The target is adenine phosphoribosyltransferase from Actinomycetota.

Target sequence: MNIDEAVSLIRAIPDYPKPGILFQDITPLLGNGEAFTAVTDHFAQFARASTSIAGIEARGFIFASALANSMKTGFVPIRKAGKLPHAVFSQSYGLEYGTDILEIHVDAIPFAGEVLLIDDVLATGGTLDAAIQLVNRAGGSVYQILALLEIQALEGRARLAVKYPQIPVHSLVVS

Starting minibinder sequence: HRRDLTPAQRRAYRALQAELIDVLRRFFLPELTAAVERLFAERGDDMTMDETREAVGLMIKRSL

Backbone model:
């Protein structure tokens, strides 16, 4: 199954939750083994041979763990504050300092490790910006961002490009 | 304050709000869409376009 066929499994639900709305449900894509594999193989094309794979909770874990397993490279979780045990780096993001925080284990990345970073939704780029800073503090560098859904109206791609012009962004679905 | 927008600026702002509601209705649970609609009704005229994007983006990420 090619990537276009896999994306076609996203289910359009008319009049949900209200009349006149067409809801896009990703669950049939995730539940189809061939489609899930096609997306994972598509994402693998962006990975360097010697890569760490980091995913942002919760739904970024789905494709990050699948990709890391397929490449036998291991999965690095980036989580909201208080979820990771042991020593962590913490990075705030959002409108109010200290209210929205991501964390990574201080030892998550091999020294000078190159990181492919996955999130489920690219909105304003704030969570990706925080994750990049966490990876840098852990001694690595992000070379590629992957997202499942990009919300163009929130302009996250442009904001990330200003701050990180060297890091390409690829999104499976752009809306 | 942003209540003194020109007609062109006000049209652009309403277009952004409408686009964001459309995306939320298509991809996210109805509780999130309703929360964003309330934000626009209560605070929309007091926020810039960039503040609106940041607030909606944060509400999306907090819901995930």
């Amino acid at each position: 199954m090619n990537i276009d066929e896999a994306v076609s499994l996203i289910r359009a639900i008319p009049d949900y939750p209200k009349p006149g709305i067409l809801f896009q449900d990703i669950t049939p894509l995730l539940g189809n083994g061939e489609a899930f594999t096609a997306v994972t193989d598509h994402f693998a094309q962006f990975a360097r041979a010697s890569t760490s794979i980091a995913g942002i909770e919760a739904r970024g874990f789905i494709f990050a763990s699948a990709l890391a397993n397929s490449m036998k490279t291991g999965f690095v979780p980036i989580r909201k504050a208080g979820k990771l045990p042991h020593a962590v780096f913490s990075q705030s993001y959002g409108l109010e300092y200290g209210t929205d925080i991501l964390e990574i284990h201080v030892d998550a990345i091999p020294f000078a490790g190159e990181v492919l970073l996955i999130d489920d939704v690219l909105a304003t780029g704030g969570t990706l910006d925080a994750a990049i800073q966490l990876v840098n503090r852990a001694g690595g560098s992000v070379y590629q961002i992957l997202a499942l859904l990009e919300i163009q109206a929130l302009e996250g791609r442009a904001r990330l490009a200003v701050k990180y012009p060297q890091i390409p962004v690829h999104s499976l679905v752009v809306s | 304050h942003r209540r003194d927008l020109t007609p062109a600026q006000r049209r652009a702002y309403r277009a952004l709000q409408a686009e964001l509601i459309d995306v939320l209705r298509r991809f996210f649970l109805p509780e999130l869409t309703a929360a964003v609609e309330r934000l626009f009704a209560e605070r929309g005229d007091d926020m810039t376009m960039d503040e609106t994007r940041e607030a909606v983006g944060l509400m999306i990420k907090r819901s995930l």

Every structure and outcome described here is a computational prediction, and none rests on a binding measurement.

## Trial 1: F28M

The starting design serves as the current lead. Its Phe28, in the loop after helix 1, rests against Val121, Leu149 and Ile151 of the target, and F28M exchanges this ring for a flexible chain. The mutation is predicted to be strongly deleterious. The variant cannot be placed reliably on the target, so its contacts are unknown. Since methionine is also nonpolar, this patch probably requires the size or shape of the ring as well as its hydrophobicity.

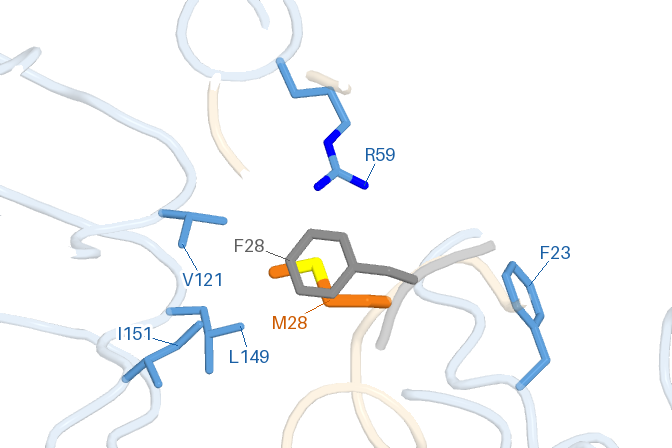
F28M near target Val121, Leu149 and Ile151, with the old side chain in gray, the new one in orange and target residues in blue. Each close-up shows one of several predicted models, with close polar atoms joined by dashes; the description keeps to bonds found in a majority of the models.

## Trial 2: R26L

R26L alters binder Arg26 in helix 1, whose backbone forms a hydrogen bond with the backbone of Gln24 in a target strand. The change is predicted to be neutral and is not carried forward. Leu26 keeps the hydrogen bond and adds packing against target Leu22 and Gln24. The main chain appears to make the useful interaction here, which would explain why two very different side chains serve about equally well.

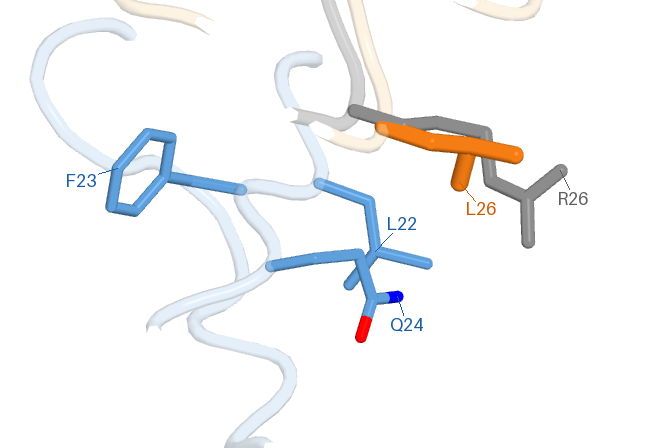
R26L beside target Leu22, Phe23 and Gln24.

## Trial 3: R26L and R53N

This trial pairs R26L, at the backbone link to target Gln24, with R53N in helix 3. Binder Arg53 donates a hydrogen bond to the backbone of target Ala153, lies against Leu154 and Glu155, and forms a salt bridge with that glutamate. Together the mutations are predicted to be strongly deleterious, and no dependable complex emerges. Because R26L alone is neutral, R53N is the likely cause. Asparagine is short and uncharged, so it cannot form the salt bridge and may fall short of the other partners.

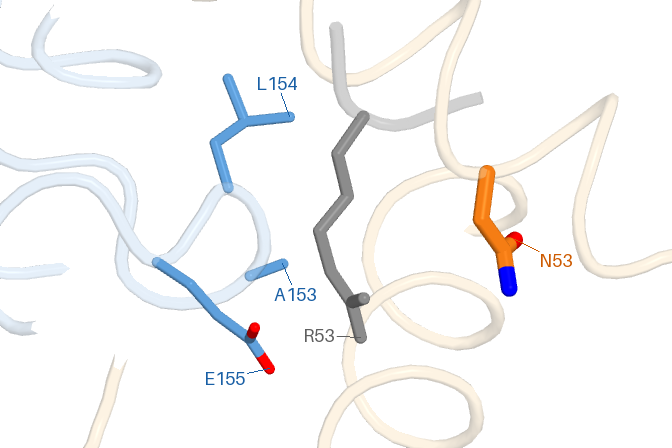
R53N near target Ala153, Leu154 and Glu155, with the variant superimposed on the current lead's pose.

## Trial 4: L20K and A55V

L20K places a charge in helix 1, where binder Leu20 meets target Leu154, while A55V enlarges a helix 3 residue that only grazes target Leu95. The pair is predicted to be strongly deleterious, leaving the binder's position uncertain. Lysine against a nonpolar side chain could pay a penalty for shedding water, and the branched valine is less suited to a helix than alanine. The trial does not separate these possibilities.

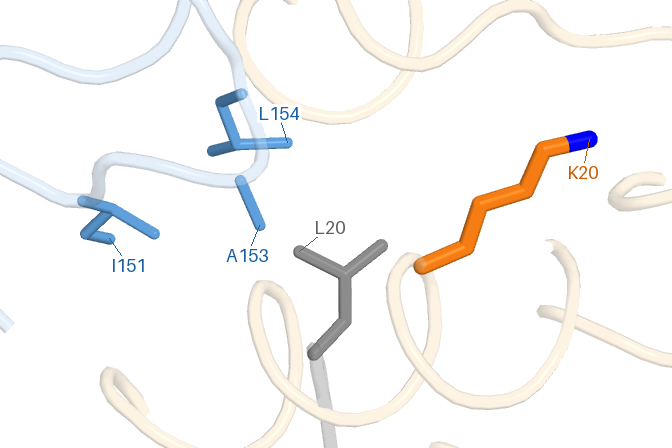
L20K overlaid on the current lead's pose, next to target Ile151, Ala153 and Leu154.

## Trial 5: R53E

R53E reverses the charge of binder Arg53, the partner of target Ala153, Leu154 and Glu155. This single mutation is predicted to be strongly deleterious. There is no trustworthy structure to inspect, but glutamate would presumably be repelled by target Glu155, and its side chain cannot donate the hydrogen bond to Ala153. Read alongside trial 3, the result suggests that the site favors a long, positively charged donor.

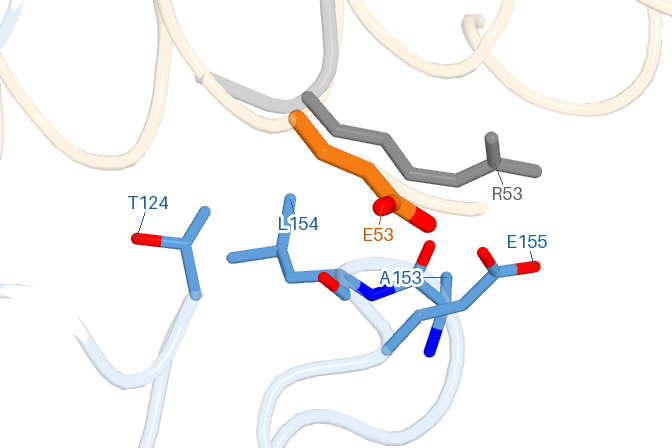
R53E with target Ala153, Leu154 and Glu155, shown in the pose of the current lead.

## Trial 6: I60R

Binder Ile60, in helix 3, makes only glancing contact with target Val121, Ile151 and Leu154. Its replacement by arginine, I60R, is predicted to be strongly deleterious, and the variant has no well-defined placement. The lost contacts seem too light to explain so large an effect. More plausibly, a long charged side chain fits poorly among nonpolar target residues that also receive binder Phe28 and Leu20.

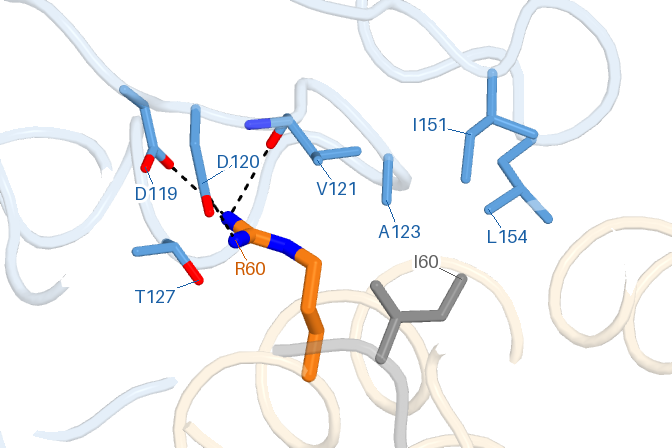
I60R among target residues including Asp119, Asp120, Val121, Ile151 and Leu154.

## Trial 7: F28I

F28I puts a branched aliphatic side chain where binder Phe28 engages target Val121, Leu149 and Ile151. The substitution is predicted to be strongly deleterious and yields no credible bound arrangement. Neither flexible methionine nor compact isoleucine stands in for phenylalanine, which strengthens the inference that a broad, flat ring is needed to span this patch.

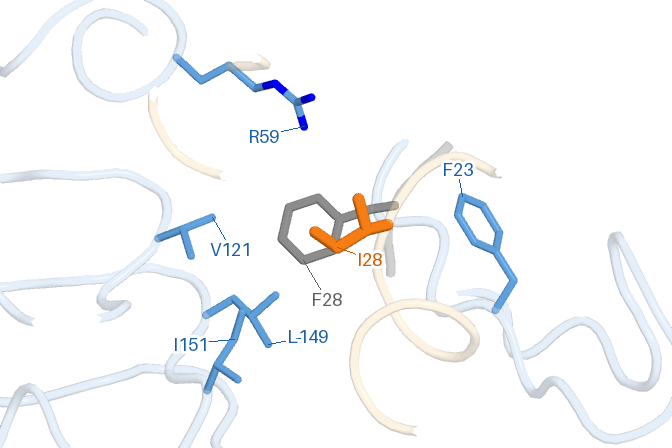
F28I facing target Phe23, Val121, Leu149 and Ile151.

## Trial 8: R26P and I60Y

R26P introduces proline at the binder's backbone link to target Gln24, and I60Y adds a large ring where Ile60 skims target Val121, Ile151 and Leu154. The combination is predicted to be strongly deleterious, with the interface left unresolved. Either mutation could be responsible. Proline lacks an amide hydrogen and restricts the main chain, so it may disturb helix 1 or the backbone pairing, while tyrosine may be too bulky for position 60.

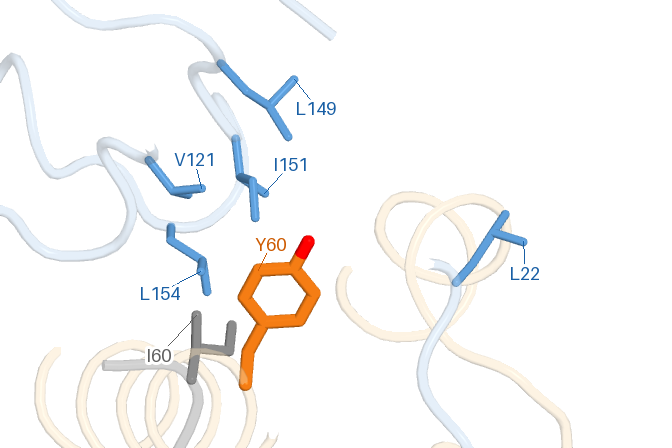
I60Y near target Val121, Leu149, Ile151 and Leu154.

## Trial 9: F27I

At the end of helix 1, binder Phe27 lies across the target strand residues Gln24, Leu149, Val173 and Ser175. F27I, which removes the ring, is predicted to be strongly deleterious. New contacts cannot be assigned with confidence. Isoleucine probably covers less of this surface, and its branching close to the backbone may hinder close packing.

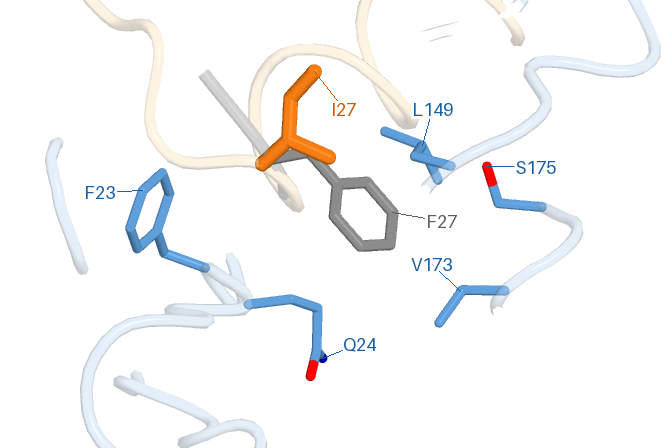
F27I mapped onto the current lead's pose, with target Gln24, Leu149, Val173 and Ser175.

## Trial 10: R53L and L64R

R53L removes the charge with which binder Arg53 pairs with target Glu155, and L64R adds a charge at the binder's C terminus, where Leu64 touches target Val121. This double mutation is predicted to be strongly deleterious, and no reliable binding mode is found. The result agrees with the other replacements of Arg53, since leucine supplies neither its salt bridge nor its side-chain hydrogen bond. L64R is not tested alone, however, and may also contribute.

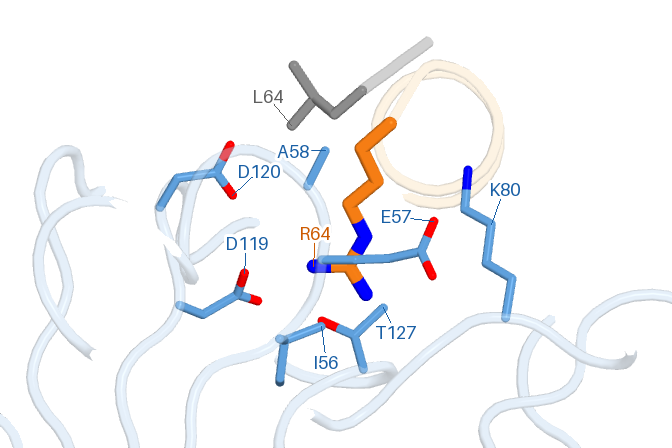
L64R near target Lys80, Asp119 and Asp120, with the variant placed in the current lead's pose.

## Trial 11: R25Y

Binder Arg25, in helix 1, leans on Ile21 in a target loop, and R25Y replaces it with an aromatic residue. The mutation is predicted to be strongly beneficial, and the variant becomes the current lead. Tyr25 retains the contact with target Ile21, extends its packing to Pro17 and Lys18, and hydrogen bonds to Lys18. Elsewhere, binder Leu20 gains a contact with target Ala153.

Tyrosine plausibly suits this loop because its ring can lie against proline and the aliphatic part of lysine while its hydroxyl remains available for polar interactions. Removing a positive charge near target Lys18 may also help.

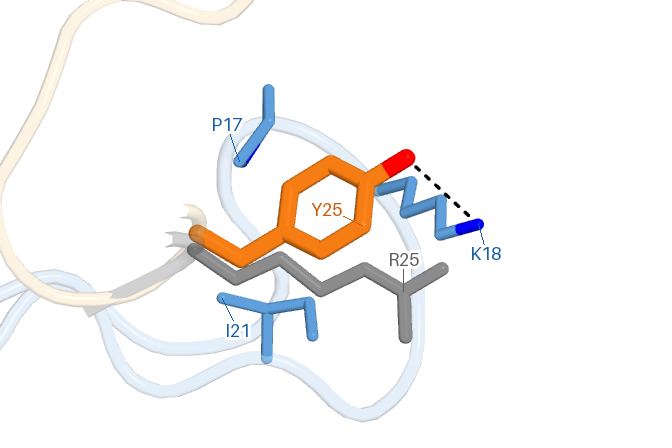
R25Y beside target Pro17, Lys18 and Ile21.

## Trial 12: L58Q

In the current lead, which now carries Tyr25, Leu58 of helix 3 sits against the target loop residues Tyr93, Gly94 and Leu95. Making it polar with L58Q is predicted to be deleterious, so leucine stays. Gln58 still touches target Leu95 and forms a hydrogen bond with Asp100, but it gives up Tyr93 and Gly94. Binder Leu20 also loses its contact with target Ala153. The new hydrogen bond, which must compete with water, apparently does not repay the lost packing.

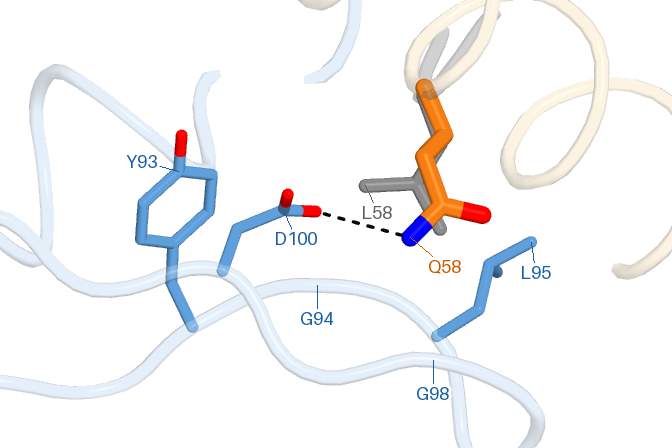
L58Q with target Tyr93, Gly94, Leu95 and Asp100.

## Trial 13: Y25K and R62N

Y25K replaces the binder ring that contacts target Pro17, Lys18 and Ile21, and R62N replaces the helix 3 arginine that forms a salt bridge with target Asp100. Jointly they are predicted to be strongly deleterious, and the geometry of the complex becomes uncertain. Binder Lys25 would lose the aromatic packing and restore a positive charge near target Lys18, while Asn62 cannot maintain the ion pair. How the loss divides between them is unknown.

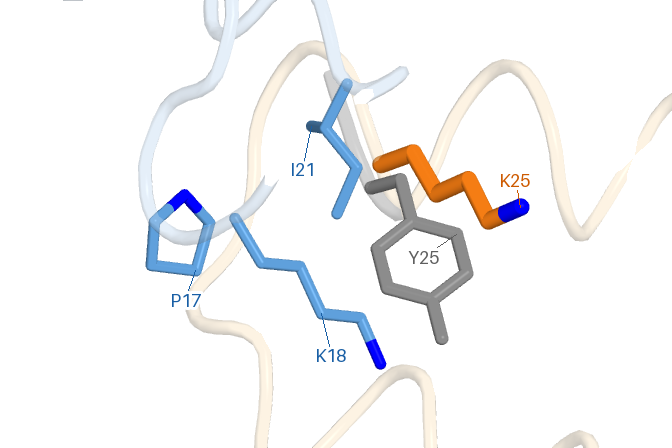
Y25K next to target Pro17, Lys18 and Ile21.

## Trial 14: L20R and K61L

L20R changes the binder leucine that meets target Ala153 and Leu154, and K61L changes a lysine in helix 3. Binder Lys61 forms a salt bridge with target Asp119, hydrogen bonds to the Val121 backbone, and both packs against and hydrogen bonds to Thr127; its own backbone bonds to target Lys80. The two mutations are predicted to be strongly deleterious and give no convincing complex. Each is a plausible mismatch, one bringing charge to a nonpolar surface and the other stripping it from a polar site, but neither is isolated.

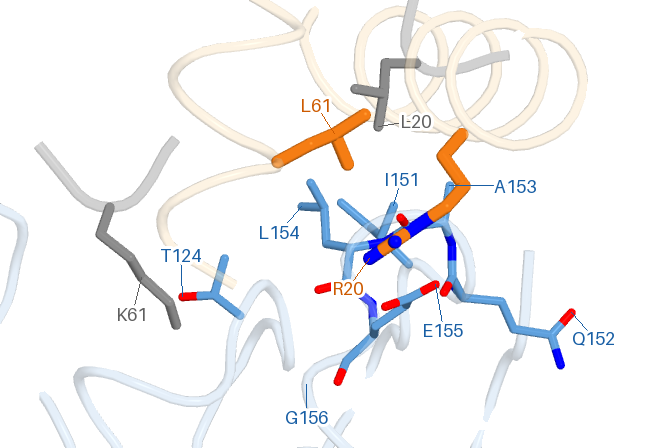
K61L and L20R superimposed on the current lead's pose, with target Thr124, Ala153, Leu154 and Glu155.

## Trial 15: E19I

Binder Glu19 in helix 1 rests against target Ala153, and E19I makes this position hydrophobic. The change is predicted to be deleterious and is not retained. Ile19 hardly reaches target Ala153, and the neighboring binder Leu20 loses its contact with the same residue. The longer glutamate may reach the alanine more easily, whereas isoleucine may subtly shift the way helix 1 sits.

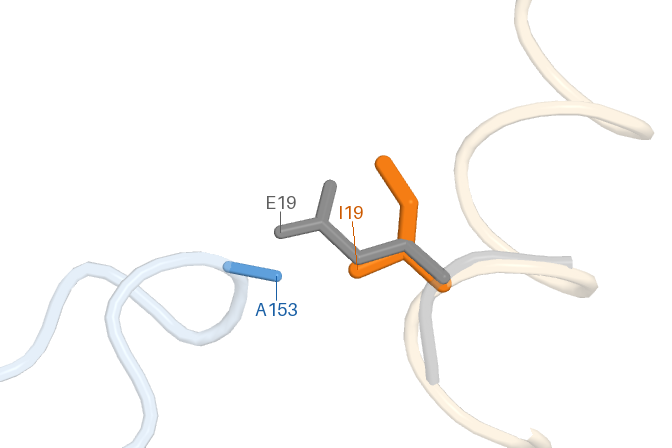
E19I opposite target Ala153.

## Trial 16: L29P and L64Q

L29P affects the loop between binder helices 1 and 2, where Leu29 has no persistent contact with the target. L64Q replaces the terminal leucine that touches target Val121. The pair is predicted to be beneficial, and both mutations enter the current lead. Pro29 likewise makes no lasting contact, while Gln64 trades the packing on target Val121 for a hydrogen bond to Asp120. That bond may suit a chain end near acidic residues, and proline may stiffen the loop that presents binder Phe28. Neither mutation can be credited individually.

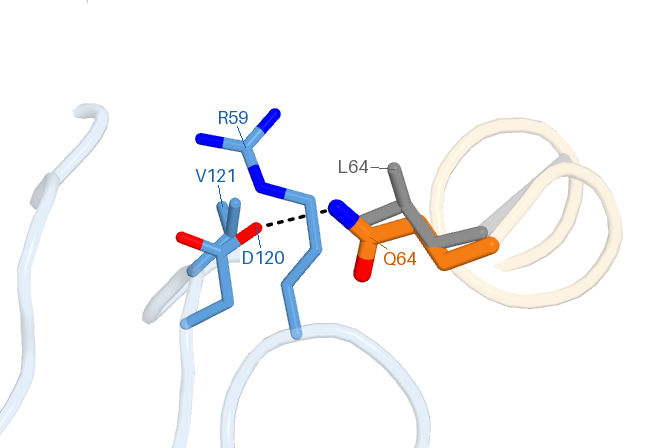
L64Q near target Arg59, Asp120 and Val121.

## The resulting design and the target's preferences

The best design in the series carries R25Y, L29P and L64Q, a combination predicted to be strongly beneficial relative to the starting design.

Final sequence: HRRDLTPAQRRAYRALQAELIDVLYRFFPPELTAAVERLFAERGDDMTMDETREAVGLMIKRSQ

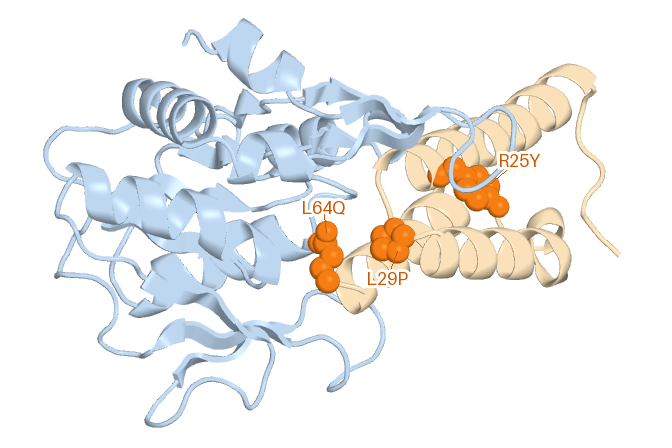
The whole final complex, with the target in pale blue, the binder in pale orange and the side chains changed by R25Y, L29P and L64Q as orange spheres.

The predictions favor an interface built around aromatic residues at and just beyond the end of binder helix 1. Phe27 and Phe28 cover the largely nonpolar target surface around Val121, Leu149, Ile151 and Val173, and the smaller hydrophobic residues tried do not replace them. Binder Tyr25, the only mutation beneficial in isolation, engages the target loop at Pro17, Lys18 and Ile21. Position 26 pairs with target Gln24 through its backbone and accepts either arginine or leucine.

Along helix 3, the predictions favor arginine at position 53, opposite target Glu155, and leucine at position 58, against target Tyr93 and Gly94. The modelled interface also pairs binder Glu54, Lys61 and Arg62 with target Arg159, Asp119 and the Glu96 and Asp100 pair, respectively, although no trial isolates these salt bridges. Support for binder Leu20, Pro29 and Gln64 comes only from paired mutations.

The predictions disfavor removing either phenylalanine ring, reversing the charge at position 53, introducing arginine at position 60 and trading the packing of Leu58 for a glutamine hydrogen bond. They also prefer glutamate to isoleucine at position 19, so added hydrophobicity is no advantage in itself. Overall, they favor side chains that match the shape of the target's nonpolar patches, with complementary charges arranged around them.